# An antibody Fv against a molybdopterin synthase sulfur carrier subunit

Target, the molybdopterin synthase sulfur carrier subunit from Alphaproteobacteria: MKIFYFSWVREKVGISNEDFSLPQHVTNIEQLAKFLQSKGGGYSDAFADLSVIKAAVNREHVKLDCAISENDEVAFFPPVTGG

Starting Fv, numbered sequentially along each chain: VH: QVQLVQSGAEVKKPGSSVKVSCKASGGSFSDYDYGWVRQAPGQGLEWVGSVHPRYGIPNYARKFQGRVTITADKSSNIAYMELTSLRFEDTAVYYCARAQYLFLKKPKWAMEYIMDVWGQGTTVTVSS VL: QSALTQPPSASGSPGQSVTISCTGTYNDVEIEIVFSWYQQHAGKVPKLMIFEDSKRASGVPDRFSGSKSGNTASLTVSGLQAEDEADYYCSSEGDGYYGAVFGGGTKLTVL

Co-folded model of the target and the binder:
């Protein structure tokens, strides 16, 4: 799995992207975000409040309950605005 | 349709603070980001920061981190920018702008920040 | 590096075409830089002209066009008119922060 970080999420995490081995118990975006938060440091800061984190899977904007798999590309970014 | 009206010009001494207001009319205040851009005399545009009224999330350019506070009042549709510890080089026109943060469907990952409605600007002069 | 580089000036005669370049320093092969362009007449507020590299904002004449190749955006003004004399700023998403970064601006003179 490849994970991308944008905007202040990227600044807090400290990297723009990473290769990530998806744990078997992590099956959706919310679980992935909580797993990343548990890594501490910049990850804990970036993912402290999931209500202000948005995600995309394979370049499609998704909700936090969206299922994910090892071959997906995932991005995390701030709330989108406008139309 | 949507209009941004800013507070009037300010003359300030070094070391003081300024608070500029930006009133939005035409609805949808909470659905957009509100950014602040400054322009010193004869110079280019410089991003200062923004606030998202719905989430209350401020974002600041590194240069201004620690000196700027950007807020929004959803009940009045007003965004504010406060800049502290003013210096002579803070003399500028300060614009507020309604902004969109967009996720783009492209062959590569892409995000875009654009400012589609601008206020008239507020001149802040820092002098002794 | 998220700096955007523009030439400080450009010029052309009425009826000609002029192109203003903007180059970003993006070192990520998996993320695309996306450009917008703002026009500012002397003493006036900035105006969004082009977004998403090539899309014209509402009310912008079709003689303004945008394009991108790699990390370089181009704003082309065809059929140049006296009223096109202004400063032009490119912009993109800030690298590692929420918001925008601007190029230094290009003063377009109509001779």
């Amino acid at each position: 799995m490849k994970i991308f970080y944008f905007s202040w999420v990227r600044e807090k995490v400290g990297i723009s992207n990473e290769d990530f081995s998806l744990p078997q118990h992590v099956t959706n975006i919310e679980q992935l975000a909580k797993f990343l938060q548990s890594k501490g440091g910049g990850y804990s800061d970036a993912f402290a409040d999931l209500s202000v984190i948005k995600a995309a899977v394979n370049r499609e904007h998704v909700k936090l309950d969206c299922a994910i798999s090892e071959n997906d590309e995932v991005a995390f970014f701030p709330p989108v605005t406008g139309g | 349709q949507v209009q941004l009206v800013q507070s009037g010009a300010e003359v300030k001494k070094p070391g003081s603070s300024v608070k500029v207001s930006c009133k939005a009319s035409g609805g949808s205040f909470s659905d957009y980001d509100y950014g602040w851009v400054r322009q010193a005399p004869g110079q280019g545009l410089e991003w200062v920061g923004s606030v998202h009224p719905r989430y209350g999330i401020p974002n600041y350019a590194r240069k201004f981190q620690g000196r700027v506070t950007i807020t929004a009042d959803k009940s009045s549709n007003i965004a504010y920018m406060e800049l502290t510890s003013l210096r002579f080089e803070d003399t500028a026109v300060y614009y507020c702008a309604r902004a969109q943060y967009l996720f783009l469907k492209k062959p590569k990952w892409a995000m875009e920040y654009i400012m589609d409605v601008w206020g008239q600007g507020t001149t802040v002069t820092v002098s002794s | 590096q998220s700096a955007l580089t523009q030439p400080p000036s450009a010029s052309g005669s009425p009826g000609q075409s002029v192109t203003i370049s903007c180059t970003g320093t993006y070192n990520d092969v998996e993320i695309e830089i996306v450009f917008s362009w703002y026009q500012q007449h002397a003493g006036k507020v900035p105006k969004l002209m082009i977004f998403e590299d090539s899309k014209r904002a509402s009310g912008v004449p079709d003689r303004f066009s945008g394009s991108k190749s790699g990390n370089t955006a181009s704003l082309t003004v065809s059929g140049l008119q006296a009223e096109d004399e202004a400063d032009y700023y490119c912009s993109s998403e800030g690298d590692g922060y929420y918001g925008a970064v601007f190029g230094g601006g290009t003063k377009l003179t109509v001779l």

All structures and binding outcomes here were computed rather than measured.

## CDR-H3 and the light-chain loops

The first mutant combined heavy K106F with light E30R. Heavy K106 had grazed target R59, while light E30 lay against target K2 and F4, forming a salt bridge with K2. Given both mutations, the model expected diminished binding. It could not place the complex reliably. Arginine facing a lysine may have been repulsive, but neither mutation was tested alone.

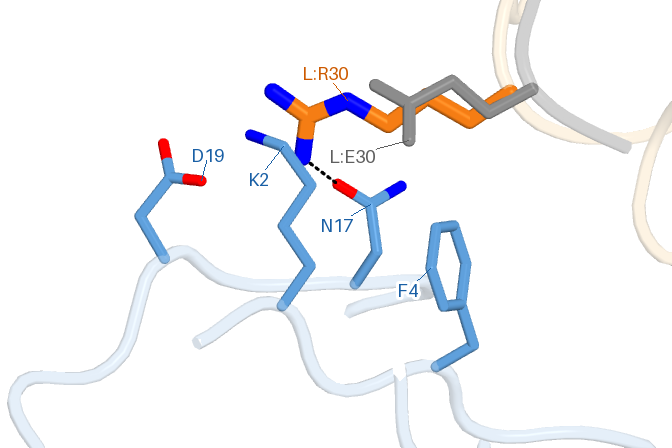
Light E30R near target K2, F4, N17 and D19, with the old side chain gray, the new one orange and target residues blue. Dashes in these pictures mark polar contacts in a single prediction; the discussion ignores those that don't recur across predictions.

Heavy K108E and light G96R replaced residues that only brushed the target, at R59 and at S7, R10 and E11 respectively. With these in place, predicted binding fell. Neither side chain found a firm partner, and heavy D31, Y32 and Q100 lost hold of target G82, suggesting a shift in the pose.

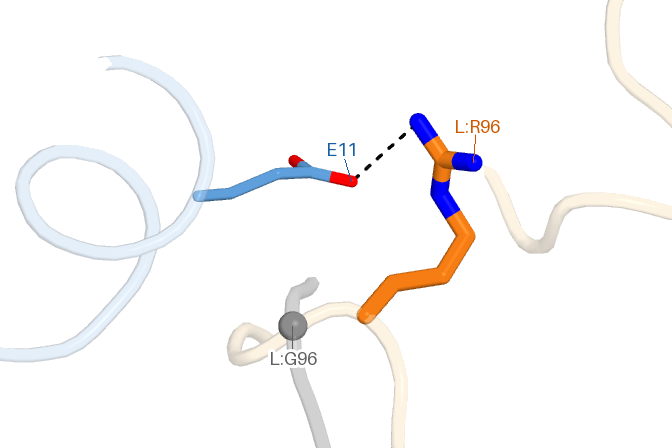
Light G96R near target E11, with the old binder laid onto the new pose.

Light G96I changed the same glycine on its own. It left predicted binding about where it was. The isoleucine just reached target R10, and light D95 traded its salt bridge with R10 for a backbone hydrogen bond. Glycine was apparently not essential here.

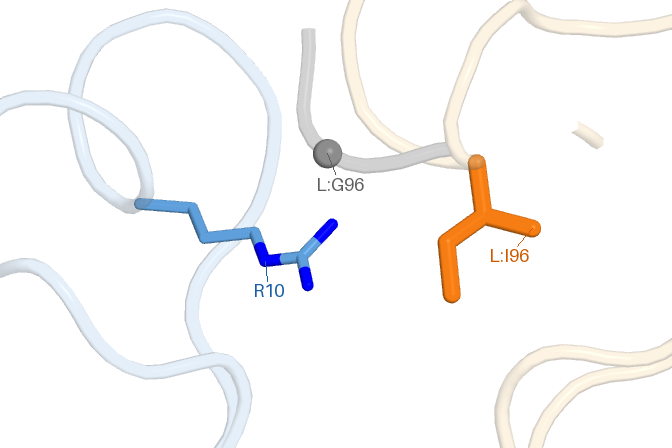
Light G96I near target R10, with the old binder laid onto the new pose.

## Heavy-chain loops and the target's C-terminal tail

Heavy Y55D removed a CDR-H2 ring that rested on target V52 and P79. The mutant was predicted to be a far inferior binder. No reliable pose emerged, probably because a short, charged side chain could not cover that hydrophobic patch and was costly to bury.

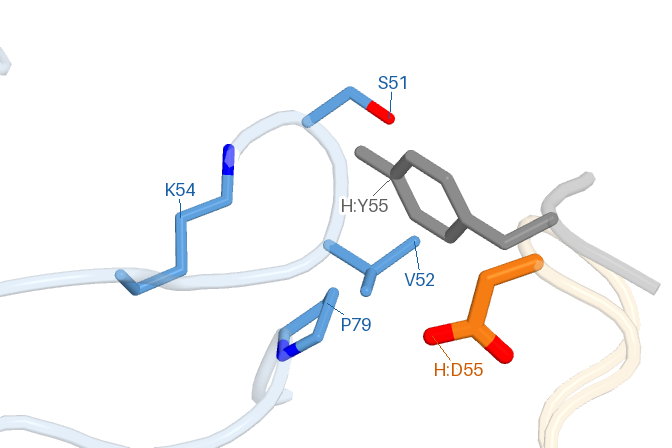
Heavy Y55D near target S51, V52, K54 and P79.

Heavy K106R kept the positive charge at a position skimming target R59. The model expected improved binding, and this became the working design. The arginine remained peripheral, but heavy F103 gained contact with target H61 and heavy K105 settled against target E60. The benefit may have come indirectly, through the loop's shape.

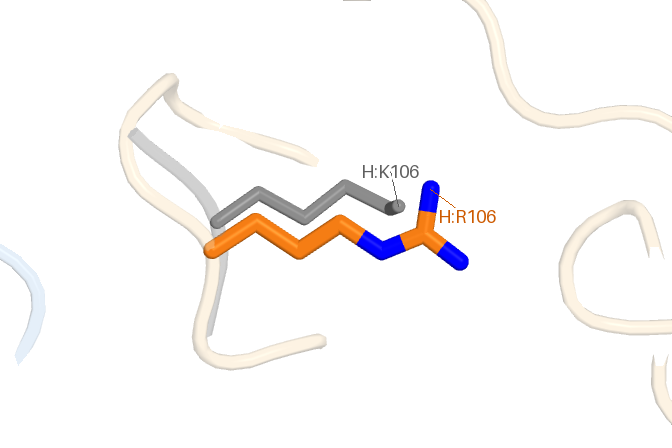
Heavy K106R, with no target residue close enough to be drawn.

Next came heavy Q100K and R106F, where the glutamine had leaned on target G82 and the arginine had grazed target R59. Predicted binding fell sharply. Heavy F106 made a backbone hydrogen bond to R59, but heavy K100 and Y32 no longer held G82, and heavy F103 left target H61 and F77. Either mutation could have been responsible.

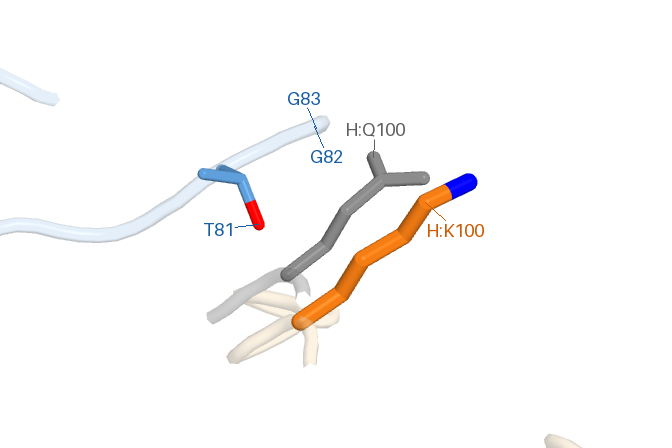
Heavy Q100K near target T81, G82 and G83.

Heavy I114V shortened a CDR-H3 residue with no steady target contact. It shifted predicted binding unfavorably. The valine made no steady contact either, so the interface offered no explanation.

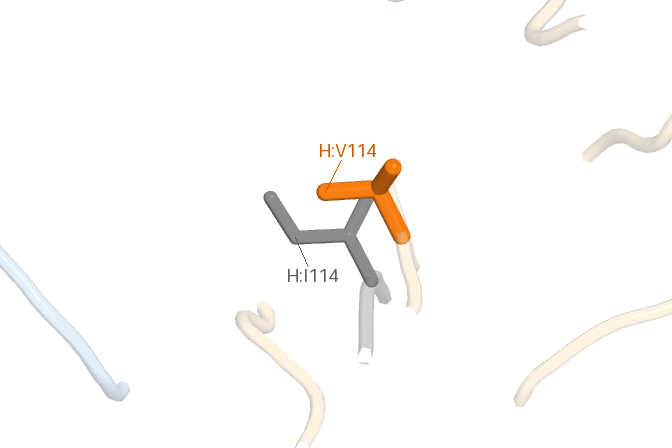
Heavy I114V, with no target residue close enough to be drawn.

Heavy Y101M replaced a tyrosine that lay on target P78 and V80 and hydrogen-bonded through its backbone to target T81. The model rated this an inferior binder. Methionine kept only the V80 contact, and heavy Y32 and Q100 slipped off target G82. The ring probably helped seat the backbone alongside the target's tail.

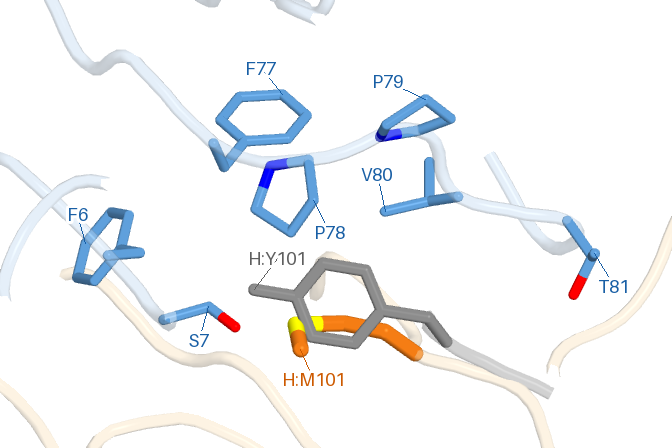
Heavy Y101M near target F6, S7 and F77 through T81.

Heavy Y32R and N59I altered one residue resting on target G82 and another just reaching target W8. Expected binding was essentially unaltered. The arginine lay against target T81 and the isoleucine against W8, while heavy Y101 lost a hydrogen bond to T81. Gains and losses may have canceled.

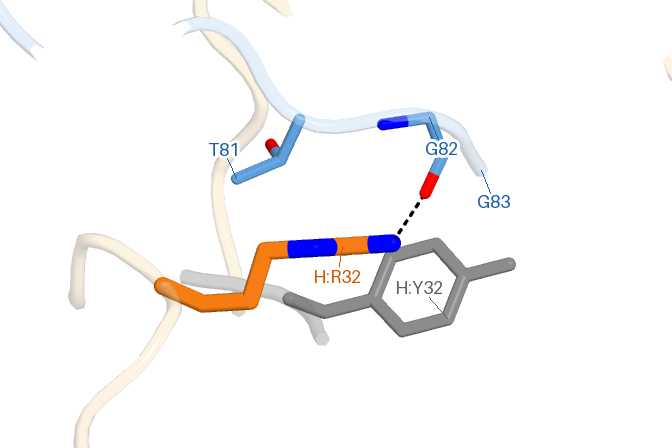
Heavy Y32R near target T81, G82 and G83.

## The light chain beside the target's helix

Heavy P107V accompanied light Y98W. The proline's backbone had bonded to target R59, and the tyrosine had made a backbone hydrogen bond to target S7 and touched target W8. With this pair, predicted binding dropped. Valine preserved the R59 bond, whereas tryptophan lay against S7 without the bond or the W8 contact. That pointed toward the tryptophan, though it was not isolated.

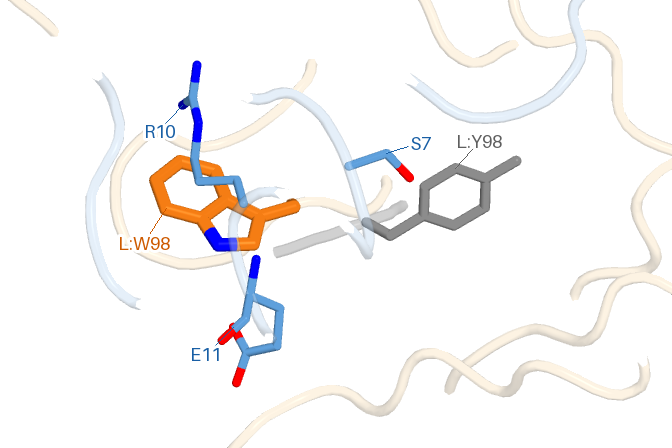
Light Y98W near target S7, R10 and E11, with the old binder laid onto the new pose.

Light Y98K changed that tyrosine alone, and moved predicted binding unfavorably. Lysine formed a salt bridge with target E11, but the S7 bond and W8 contact again disappeared, and the heavy chain's grip on the tail loosened. A new ion pair apparently could not replace the tyrosine's fit.

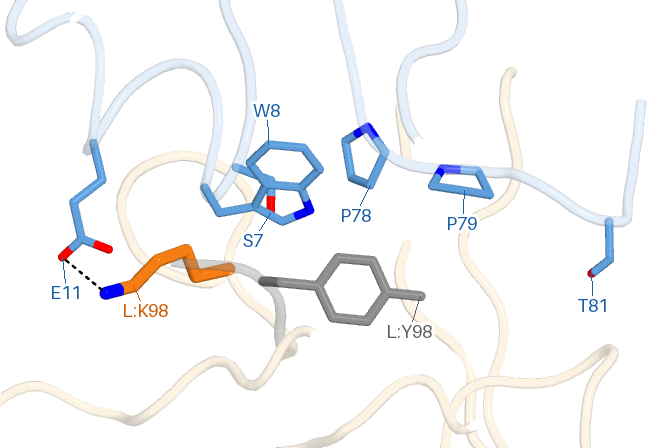
Light Y98K near target S7, W8, E11, P78, P79 and T81.

Heavy M115L, at a position without steady target contact, was paired with light Y26F, which removed a hydroxyl from a residue hydrogen-bonded to target R10. The mutant was predicted to be a superior binder and became the working design. The leucine stayed off the target and the phenylalanine only brushed R10, but heavy Y32 gained a bond to target G83's backbone and heavy W109 reached target N58. Any benefit looked indirect and could not be assigned to either mutation.

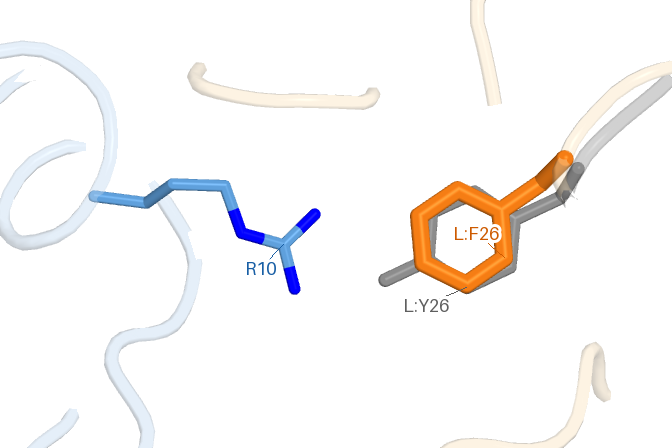
Light Y26F near target R10.

## CDR-H3 across the target's sheet

Heavy Y101F and W109S came together. The tyrosine had engaged target P78 and T81, while the tryptophan spread over target F4, F6, A56, N58, R59 and E73 through A75, hydrogen-bonding to E73. The model expected greatly diminished binding. Phenylalanine kept the P78 contact and T81 bonds, but serine retained only F6 and the E73 bond. Losing the indole's broad surface was the likelier cause.

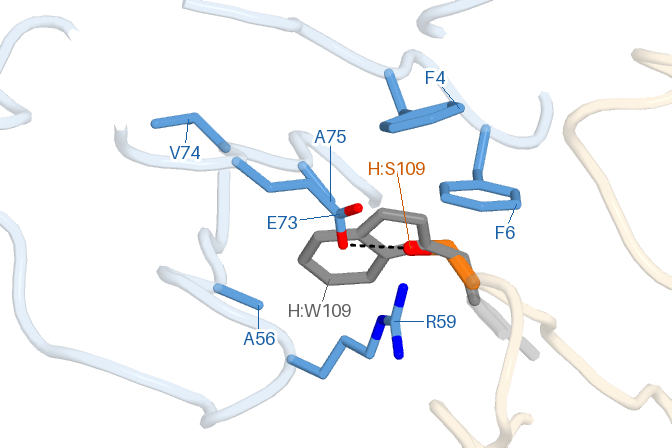
Heavy W109S near target F4, F6, A56, R59, E73, V74 and A75.

Heavy F103L and light Y97I replaced two rings, the first lying on target A56, R59, H61 and F77, the second skimming target S7, W8 and E11. Predicted binding rose, and both mutations entered the working design. Leucine kept only H61, while isoleucine gained a backbone hydrogen bond to S7 and heavy A99 one to target T81. Smaller side chains may have let the loops settle, though their contributions were not separated.

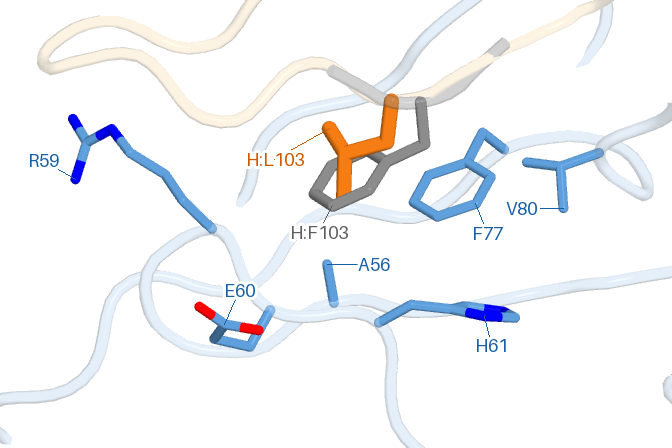
Heavy F103L near target A56, R59, E60, H61, F77 and V80.

Heavy D31Q and L103D changed a residue backbone-bonded to target G82 and the leucine against target H61. Together they shifted predicted binding very unfavorably. Glutamine kept the G82 bond and aspartate bonded to H61, but heavy K105 lost its salt bridge with target E60 and heavy A99 its bond to target T81. A carboxylate near E60 and the hydrophobic sheet was the more plausible culprit.

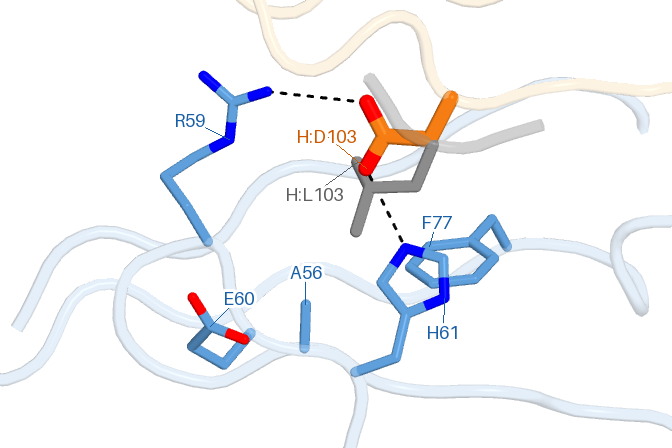
Heavy L103D near target A56, R59, E60, H61 and F77.

## CDR-L1 and CDR-L3 around target S7 and R10

Light I31Y and D95S replaced an isoleucine on target F4 and F6 and an aspartate salt-bridged to target R10. The model judged this an inferior binder. Tyrosine kept both ring contacts, reached R10 and bonded to the backbone of target Y5 and S16, while serine only hydrogen-bonded to R10. The added contacts may not have repaid the lost charge pair and heavy H52's departure from target T81.

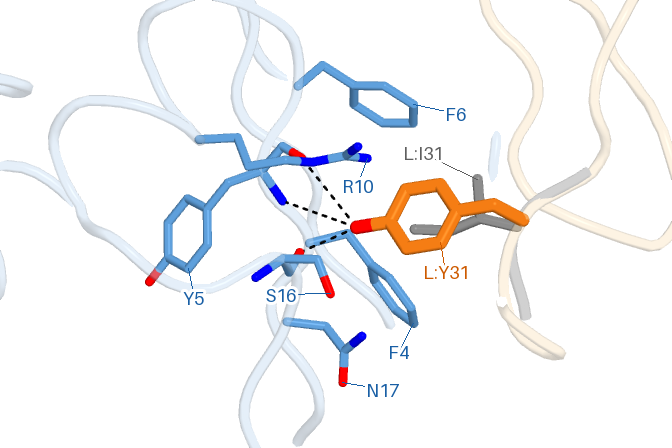
Light I31Y near target F4, Y5, F6, R10, S16 and N17.

Light I97F put a ring where isoleucine had made a backbone bond to target S7. Expected binding was about the same, so isoleucine stayed. Phenylalanine only grazed target S7 and W8, suggesting that this bond was dispensable.

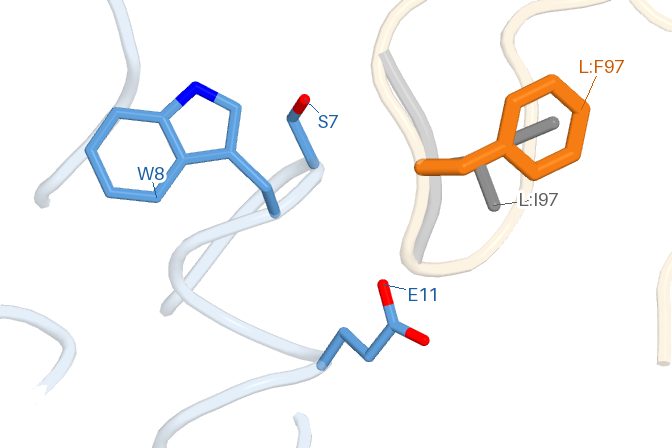
Light I97F near target S7, W8 and E11.

## What this target wants

The best design carried heavy F103L, K106R and M115L with light Y26F and Y97I, and was predicted, in a confident pose, to bind far better than the start.

Final Fv: VH: QVQLVQSGAEVKKPGSSVKVSCKASGGSFSDYDYGWVRQAPGQGLEWVGSVHPRYGIPNYARKFQGRVTITADKSSNIAYMELTSLRFEDTAVYYCARAQYLLLKRPKWAMEYILDVWGQGTTVTVSS VL: QSALTQPPSASGSPGQSVTISCTGTFNDVEIEIVFSWYQQHAGKVPKLMIFEDSKRASGVPDRFSGSKSGNTASLTVSGLQAEDEADYYCSSEGDGIYGAVFGGGTKLTVL

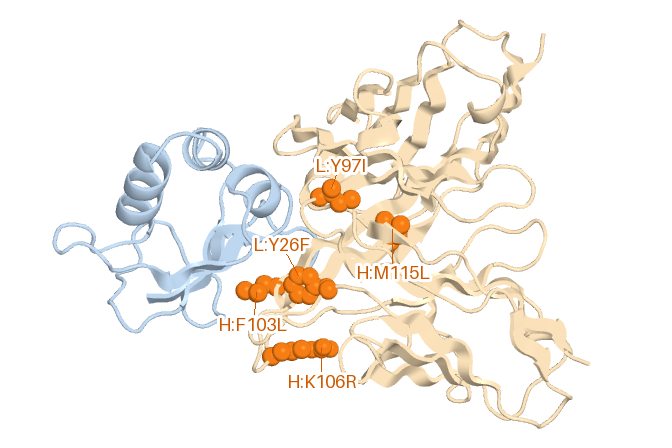
The whole final complex, with the target pale blue, the binder pale orange and the side chains that differ from the start as orange spheres.

The predictions favor an interface carried by aromatics: heavy W109 across the target's sheet, heavy Y55 over target V52 and P79, heavy Y101 beside target P78 and V80, and light Y98 against target W8. Heavy M111 and light I31 add hydrophobic cover around target F6, while the backbones of heavy D31, A99 and Y101 hold the tail at target T81 and G82.

Around that core, the favored design pairs heavy K105 with target E60, heavy R62 with target E11 and light D95 with target R10. It has arginine at heavy 106, leucine at heavy 103 and isoleucine at heavy 114, whereas light 96 and 97 tolerate some variation.

The predictions argue against replacing the core rings with small, flexible or charged side chains, and against loosening the hold on the tail to gain a contact elsewhere. Less certainly, since they appeared only in double mutants, aspartate at heavy 103, phenylalanine at heavy 106 and arginine at light 30 are also best avoided.